# A minibinder against Plasmodium glutathione S-transferase

The target is glutathione S-transferase from Plasmodium, an enzyme that attaches glutathione to reactive compounds. The binder is a 74-residue miniprotein.

Target sequence: MGDNIVLYYFDARGKAELIRLIFAYLGIEYTDKRFGVNGDAFVEFKNFKKEKDTPFEQVPILQIGDLILAQSQAIVRYLSKKYNICGESELNEFYADMIFCGVQDIHYKFNNTNLFKQNETTFLNEDLPKWSGYFEKLLKKNHTNNNNDKYYFVGNNLTYADLAVFNLYDDIETKYPSSLKNFPLLKAHNEFISNLPNIKNYITNRKESVY

Starting binder sequence: MTKKDIERYAFIAISLANQPDIDKESKIDAIRNYLITSTGSSDVKIEEVDDDLIITVKLKSGKIEVVKMPKDLN

Computed backbone of the complex, before any changes:
Amino acid sequence: MGDNIVLYYFDARGKAELIRLIFAYLGIEYTDKRFGVNGDAFVEFKNFKKEKDTPFEQVPILQIGDLILAQSQAIVRYLSKKYNICGESELNEFYADMIFCGVQDIHYKFNNTNLFKQNETTFLNEDLPKWSGYFEKLLKKNHTNNNNDKYYFVGNNLTYADLAVFNLYDDIETKYPSSLKNFPLLKAHNEFISNLPNIKNYITNRKESVY
Amino acid sequence: MTKKDIERYAFIAISLANQPDIDKESKIDAIRNYLITSTGSSDVKIEEVDDDLIITVKLKSGKIEVVKMPKDLN
Repeated sequence: MGDNIVLYYFDARGKAELIRLIFAYLGIEYTDKRFGVNGDAFVEFKNFKKEKDTPFEQVPILQIGDLILAQSQAIVRYLSKKYNICGESELNEFYADMIFCGVQDIHYKFNNTNLFKQNETTFLNEDLPKWSGYFEKLLKKNHTNNNNDKYYFVGNNLTYADLAVFNLYDDIETKYPSSLKNFPLLKAHNEFISNLPNIKNYITNRKESVY
Repeated sequence: MTKKDIERYAFIAISLANQPDIDKESKIDAIRNYLITSTGSSDVKIEEVDDDLIITVKLKSGKIEVVKMPKDLN
């Protein structure tokens, strides 16, 4: 990217965090503009929406020069295609997208444990082990033909699917530690991604935020 | 428990309550219940005024805090 890059979001991981992880992995410099989450800080957010051409009056917004991009999932796919981390073939592009959609499904259920306490038991006893099993199986299928020291969900190189799965479990394990205990390949994948030099540096220096 | 703490919890609750299949009454109930739990309060009242939620939290101390949050954070 040749021009000024600004990511606009709240002071939270939320829907912006995967975008931040993509920039970190790629070593791309950008401005991480964070709106505060308190009373007076909402004036800044409301003014931002009025002054920028925000297509849906929502954040995150990624600005690249004069280009205004909205929708976190579309932004992830756009950056991943632009920087060749979306898969090496049409079918591998589909698999990366398929896994990303699955991540969003289980991440939604995890978020409900924060809002609807009655969902916590179902999530922990049913949803989480079921979906972790799905990811373990998908990873096993791809890993059988790959180097044992590297763990990728799709093909032989990192895609945004790997970062998406990492982001999911990074979030889940903040609240529910040891969630990957019974999923050895998925645990190894999570550790592999967390130890990539640029990812490790980002996580180590990441400041605390609302969520 | 400060006003800023309550605003932080309200931000989380409002952001998470933006779900496609939840009606307005259920959304408000979920936000209220989250705030009761997270603040340890005895009572939480939520009123919609224009584009904002006016949230009144009665703390264990008896102190009443009022915060104003955008109803749509997404």

The site on the target includes F10 on a strand, the loop from V37 to G39, a helix bearing F42 and K46, the stretch from Y108 to F116, and a tail ending in V210 and Y211. Nothing here comes from an assay: structures and effects on binding alike are a model's predictions.

Each step edits the current lead, the best design so far, which at first is the starting binder. Edited positions always belong to the binder.

## Helix 1 and the C-terminal loop

Step 1. A13, on the binder's helix 1, only grazes the target's L115. True or false: A13→E is predicted to favor binding over the current lead.

Result: False; it is predicted to disfavor binding. The model cannot place this variant on the target with confidence. Glutamate is larger than alanine and charged, so it may be hard to accommodate beside a leucine.

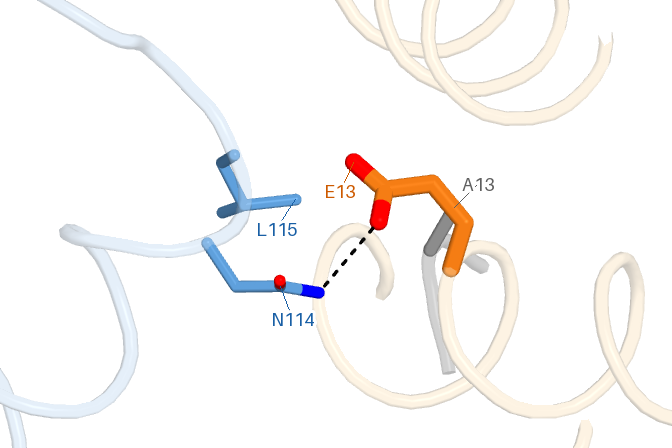
A13→E near the target's N114 and L115, with the old side chain in gray, the new one in orange and target residues in blue. In every panel, a dashed line is a polar contact in that particular model; a bond that most other predictions lack is treated as absent in the text.

Step 2. Q19, also on helix 1, hydrogen-bonds to the target's Y108 and N112 and rests against the Y108 ring. Does Q19→R improve, impair or maintain predicted binding?

Result: It likely maintains it, and the lead stays. Arginine keeps the same contacts, and the binder's D21 gains a hydrogen bond to the target's Y108. Both side chains are long hydrogen-bond donors, which may make them interchangeable here.

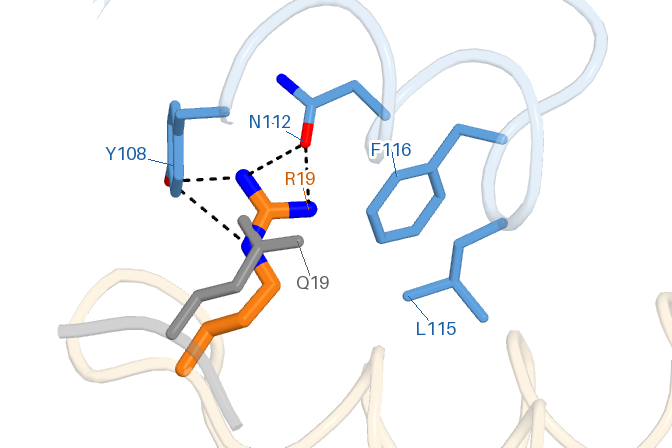
Q19→R with the target's Y108, N112, L115 and F116.

Step 3. R8, on helix 1, lies against the target's V210. How does R8→K evaluate: better binder, worse binder or equivalent?

Result: Equivalent, by prediction, so R8 remains. Lysine only brushes the target's V37, N38 and V210. The looser contact has no evident cost, suggesting that arginine's packing contributes little.

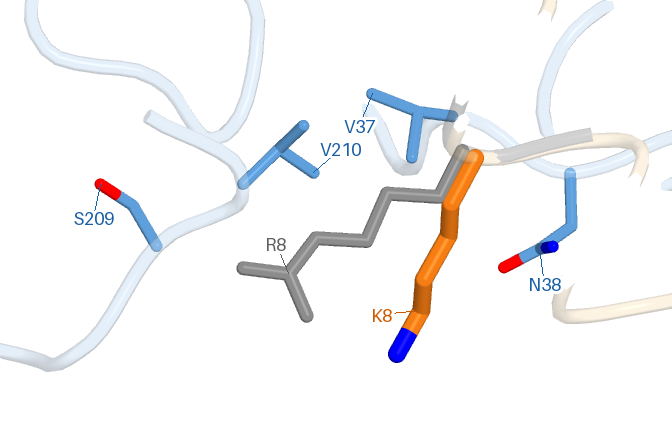
R8→K with the target's V37, N38, S209 and V210.

Step 4. L73, in the binder's C-terminal loop, sits against the target's F10 and F42. Is the L73→I variant predicted to be the better binder?

Result: No, it is predicted to be comparable, and is not kept. Isoleucine meets the same rings. This aromatic patch seems to accept either branching pattern in a hydrophobic side chain of this size.

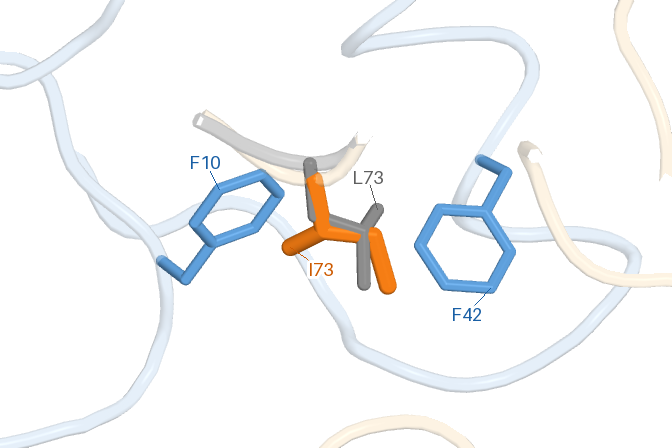
L73→I beside the target's F10 and F42.

## Helix 1 and strand 3

Step 5. The binder's Q19 hydrogen-bonds to the target's Y108 and N112, while P70, on strand 3, leans on the target's F42. True or false: Q19→L + P70→V is expected to favor binding.

Result: False; the pair is expected to disfavor it. L19 still touches the target's Y108 but cannot make side-chain hydrogen bonds, and V70 contacts the target's F42 and K46. Elsewhere, the binder's E7 loses its hydrogen bond to the target's N38, and the binder's Y34 leaves the target's L115. The missing polar contacts are a plausible cause, though the two edits cannot be separated.

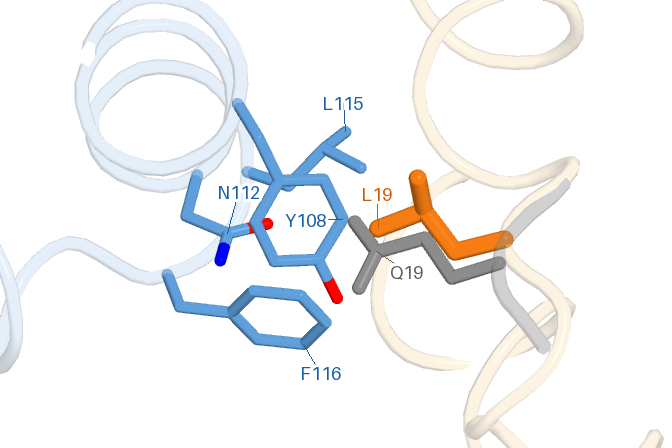
Q19→L with the target's Y108, N112, L115 and F116.

Step 6. F11, on helix 1, nestles among the target's F10, V37, F42, V210 and Y211. Would you estimate that F11→L improves, impairs or maintains binding?

Result: It likely impairs predicted binding. Leucine reaches only the target's F10, and the binder shifts. Its E7 lets go of the target's N38 and G39 and ends up near the like-charged D40. New packing by the binder's L16 on the target's Y211, and by L73 on the target's F45, does not compensate. The broad ring probably spans a hydrophobic hollow that leucine cannot fill.

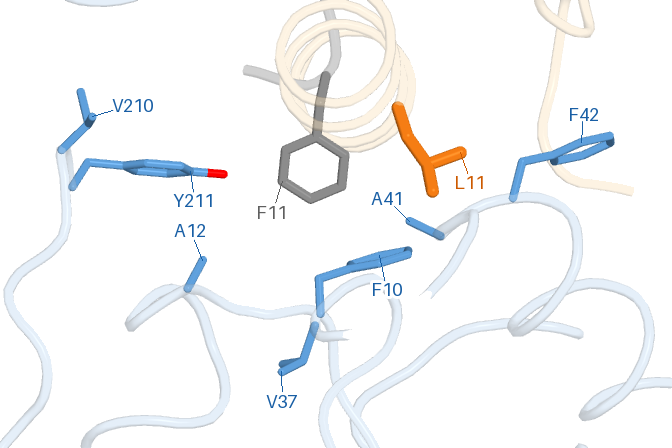
F11→L among the target's F10, V37, F42, V210 and Y211.

Step 7. M69 and P70, neighbors on strand 3, both cover the target's F42. Does M69→F + P70→V give a better, worse or equivalent binder?

Result: A worse binder, by prediction, with no reliable placement on the target. A rigid ring may fit less well than flexible methionine, or removing proline may loosen the backbone. P70→V appears in both this step and step 5, but never alone, so it remains only a suspect.

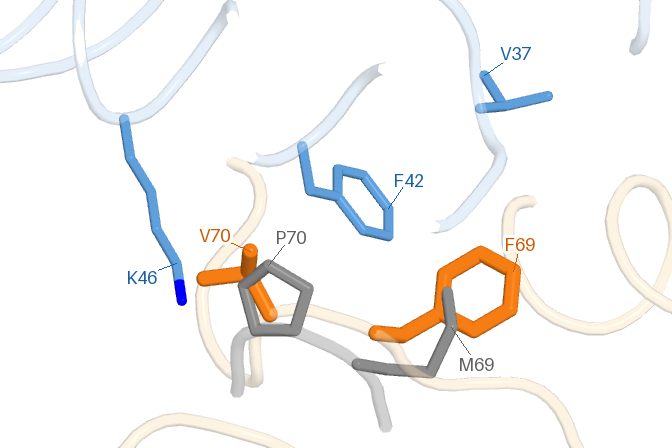
M69→F + P70→V near the target's V37, F42 and K46.

Step 8. L16, on helix 1, fits against the target's N111, N114 and L115, and the binder's M69 against the target's F42. Is L16→A + M69→L predicted to be the better binder?

Result: No, it is predicted to be worse, and its pose is uncertain. Alanine removes most of leucine's hydrophobic surface and could leave a gap, but the change at 69 may also contribute.

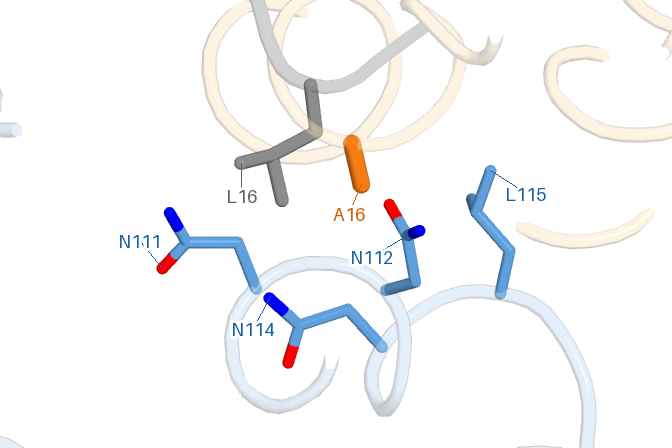
L16→A with the target's N111, N112, N114 and L115.

Step 9. E7, on helix 1, lies against the target's N38 and hydrogen-bonds to it and to the backbone of G39. The binder's Q19 bonds to the target's Y108 and N112. True or false: E7→G + Q19→S is predicted to favor binding.

Result: False; it is predicted to disfavor binding, and no dependable pose emerges. Glycine has no side chain and tends to destabilize helices, while serine has less reach than glutamine. Polar anchors at both ends of the helix may be lost, in unknown shares.

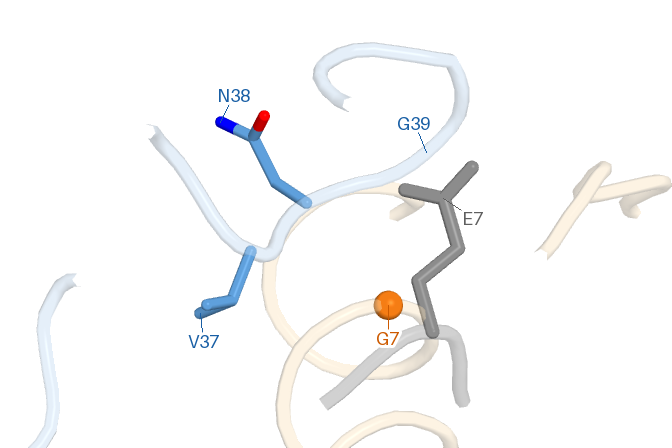
E7→G beside the target's V37, N38 and G39.

Step 10. Return to the binder's A13 and its light touch on the target's L115. Does A13→Y improve, impair or maintain predicted binding?

Result: It likely impairs it, by a large margin, and again the binder cannot be confidently placed. Since both charged glutamate and aromatic tyrosine do poorly, lack of room is the simplest inference. A residue with little target contact need not have space to grow.

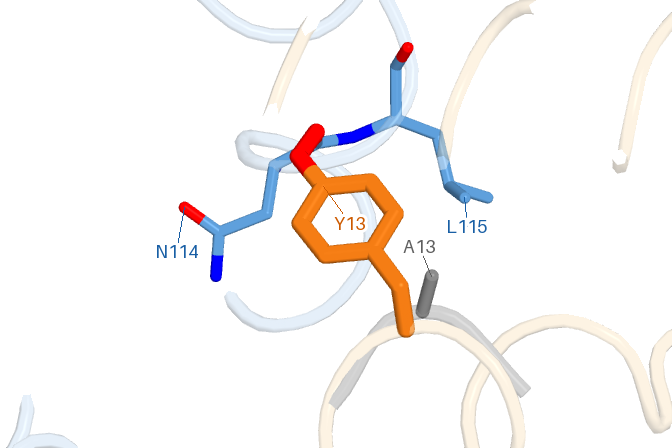
A13→Y near the target's N114 and L115.

## Helix 2, helix 1 and the loops

Step 11. T37, on the binder's helix 2, has no consistent contact with the target. How does T37→R evaluate: better binder, worse binder or equivalent?

Result: A better binder, by prediction, and it becomes the current lead. Arginine hydrogen-bonds to the backbone of the target's N114 and L115 and lies along K117. Its length probably lets it reach carbonyl oxygens that threonine cannot, and its guanidinium group is well suited to bonding with them.

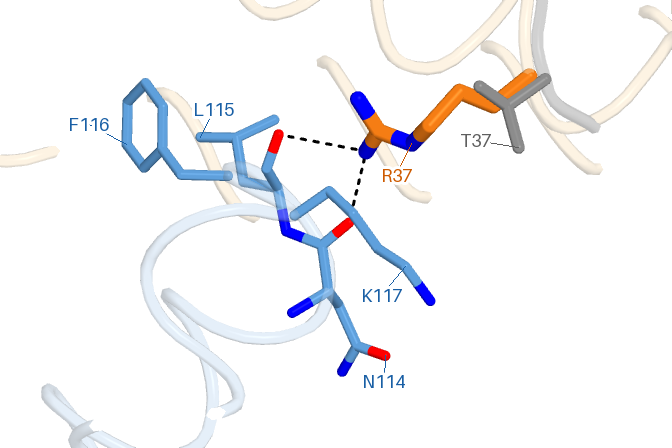
T37→R with the target's N114, L115, F116 and K117.

Step 12. The binder's L16 contacts the target's N111, N114 and L115, and its L73 contacts the target's F10 and F42. Is L16→Y + L73→W predicted to be the better binder?

Result: No, it is predicted to be worse. Y16 keeps the old partners, reaches the target's Y211 and hydrogen-bonds to N114. W73 adds the target's F45 and a backbone hydrogen bond with V59. The binder's S15 settles on the target's Y211, while its Y34 loses the target's L115. These contacts, mostly gains, do not explain the outcome.

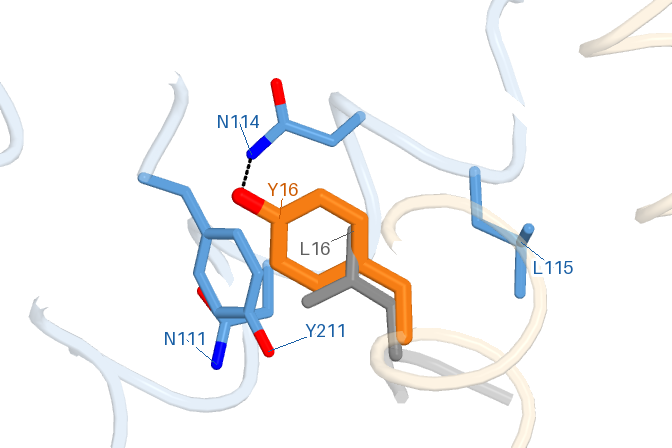
L16→Y with the target's N111, N114, L115 and Y211.

Step 13. In the current lead, R8 rests on the target's V210 and hydrogen-bonds to its backbone. N74, the binder's C-terminal residue, only skims the target's K15, E57, Q58 and V59. True or false: R8→Y + N74→R is expected to favor binding.

Result: True; the pair is expected to favor it, and both edits join the lead. Y8 stays on the target's V210 and bonds to the backbone of both V210 and Y211. R74 lies against the target's Q58 and forms a backbone-to-backbone hydrogen bond with V59. The binder's S15 and L16 now pack on the target's Y211, although F11 loses the target's V210 and Y34 the target's L115. Firmer holds at both edited positions may explain the gain, but neither edit can claim it alone.

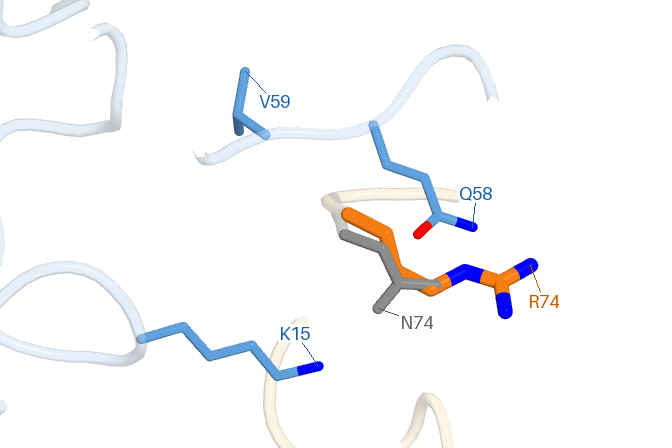
N74→R with the target's K15, Q58 and V59.

Step 14. P20, in the loop after the binder's helix 1, makes no lasting target contact. Would you estimate that P20→F improves, impairs or maintains binding?

Result: It likely improves predicted binding, and F20 is carried forward. The ring settles against the target's Y108, N111, N112 and L115. The binder's Q19 gives up the target's Y108 and N112 and hydrogen-bonds to N111 and Y211 instead. Phenylalanine probably buries surface that proline left uncovered, while glutamine is flexible enough to find new partners.

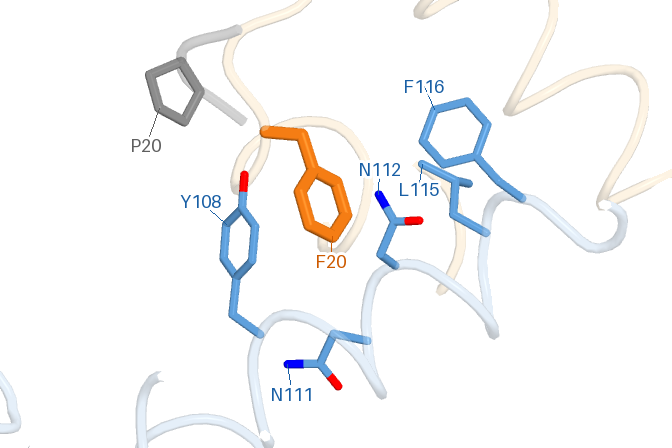
P20→F with the target's Y108, N111, N112, L115 and F116, the old binder laid onto the new pose.

## Helix 1 and its neighboring contacts

Step 15. The binder's F11 now touches the target's F10, A12, V37 and Y211. In this setting, does F11→L give a better, worse or equivalent binder?

Result: A far worse binder, by prediction. Leucine again retains only the target's F10, and the binder's E7 again approaches the target's D40. Packing is lost between binder E7 and target N38, binder S15 and target Y211, and binder M69 and target F42. New bonds from the binder's K4 to the target's G36 and G39 backbone do not make up for it. The ring seems to seat much of the surrounding interface.

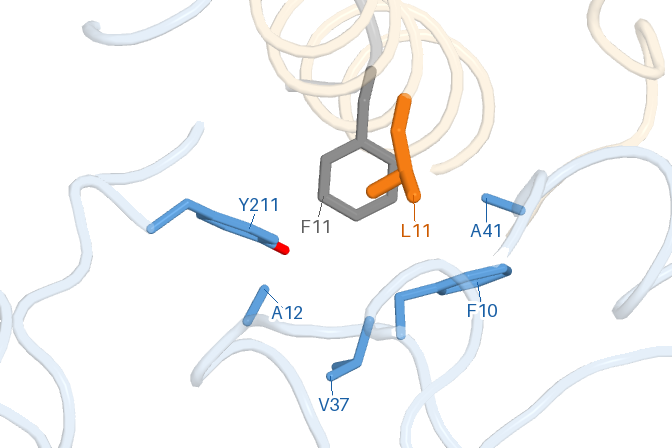
F11→L among the target's F10, A12, V37, A41 and Y211.

Step 16. D5, on helix 1, has no regular contact with the target. Is the D5→E variant predicted to be the better binder?

Result: No, it is predicted to be comparable, and D5 stays. Glutamate makes no steady contact either. Keeping the same charge away from the interface presumably changes little.

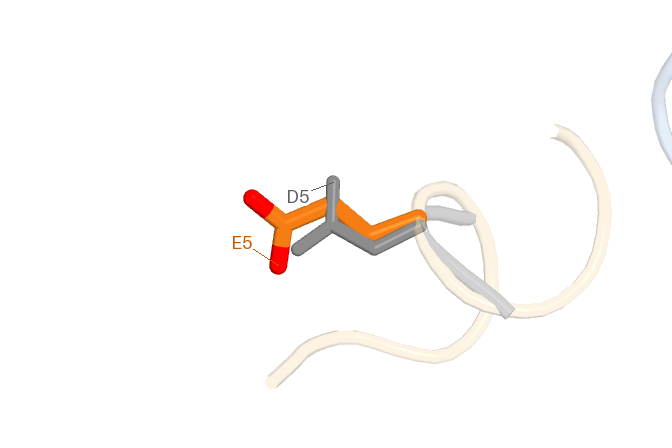
D5→E, with no target residue close enough to be drawn.

Step 17. S15, on helix 1, sits against the target's Y211, and the binder's loop residue I22 against the target's F116. True or false: S15→F + I22→R is predicted to favor binding.

Result: False; it is predicted to disfavor binding. F15 contacts the target's Y9 and F10 rather than Y211, while R22 stays on the target's F116. The binder's F20 gains F116 too, and its Q19 trades the target's N111 for K15. The binder's Y8 and F11 both lose the target's Y211. The bulky ring may disturb the fit around that tyrosine, though the arginine could share the blame.

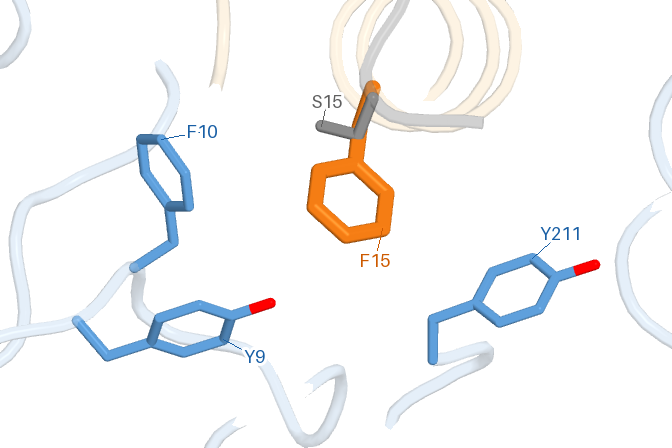
S15→F with the target's Y9, F10 and Y211.

Step 18. The binder's R74 lies along the target's Q58, its backbone bonded to that of V59. Does R74→V improve, impair or maintain predicted binding?

Result: It likely impairs it, so R74 remains. Valine touches the target's F10 and Q58, and the binder's Y8 picks up the target's V37, but the bond to V59 disappears. Arginine's long side chain may position the backbone for that bond in a way the shorter valine and asparagine do not.

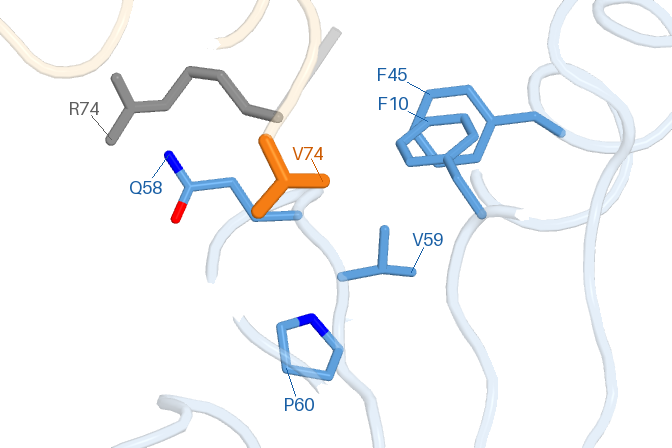
R74→V with the target's F10, F45, Q58, V59 and P60.

## What the target wants

The best design is the lead from step 14, carrying R8→Y + P20→F + T37→R + N74→R. It is predicted to bind far better than the starting binder, with a confidently modelled interface.

Final binder sequence: MTKKDIEYYAFIAISLANQFDIDKESKIDAIRNYLIRSTGSSDVKIEEVDDDLIITVKLKSGKIEVVKMPKDLR

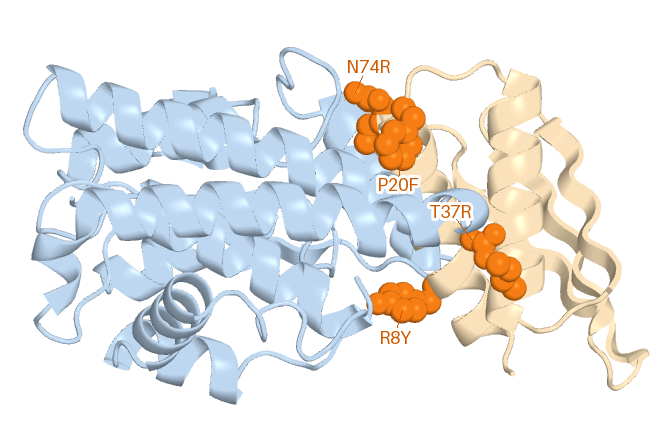
The whole final complex, with the target in pale blue, the binder in pale orange and side chains that differ from the start as orange spheres.

The predictions favor phenylalanine at binder position 11, filling the hollow by the target's F10, V37 and Y211. They favor another ring at 20, against the target's Y108 and L115, and a long hydrogen-bond donor at 37, reaching the target's N114 and L115 backbone. Tyrosine at 8 and arginine at 74, favored as a pair, hold the target's tail and its Q58 and V59.

Around these, the preferred design keeps binder E7 bonded to the target's N38 and G39, a long polar residue at 19, and L16 against the target's L115. The binder's M69, P70 and L73 cover the target's F42, and its D52 and D72 form salt bridges with the target's K46 and K49. Support for these is less direct, since several are edited only in pairs and the salt bridges are untested.

The predictions argue most clearly against leucine at binder position 11, bulk at 13 and valine at 74. Paired edits also urge caution with large rings at 15, 16, 69 and 73, and with shortening the polar side chains at 7 and 19. Conservative swaps at 5, 8, 19 and 73 bring no predicted gain.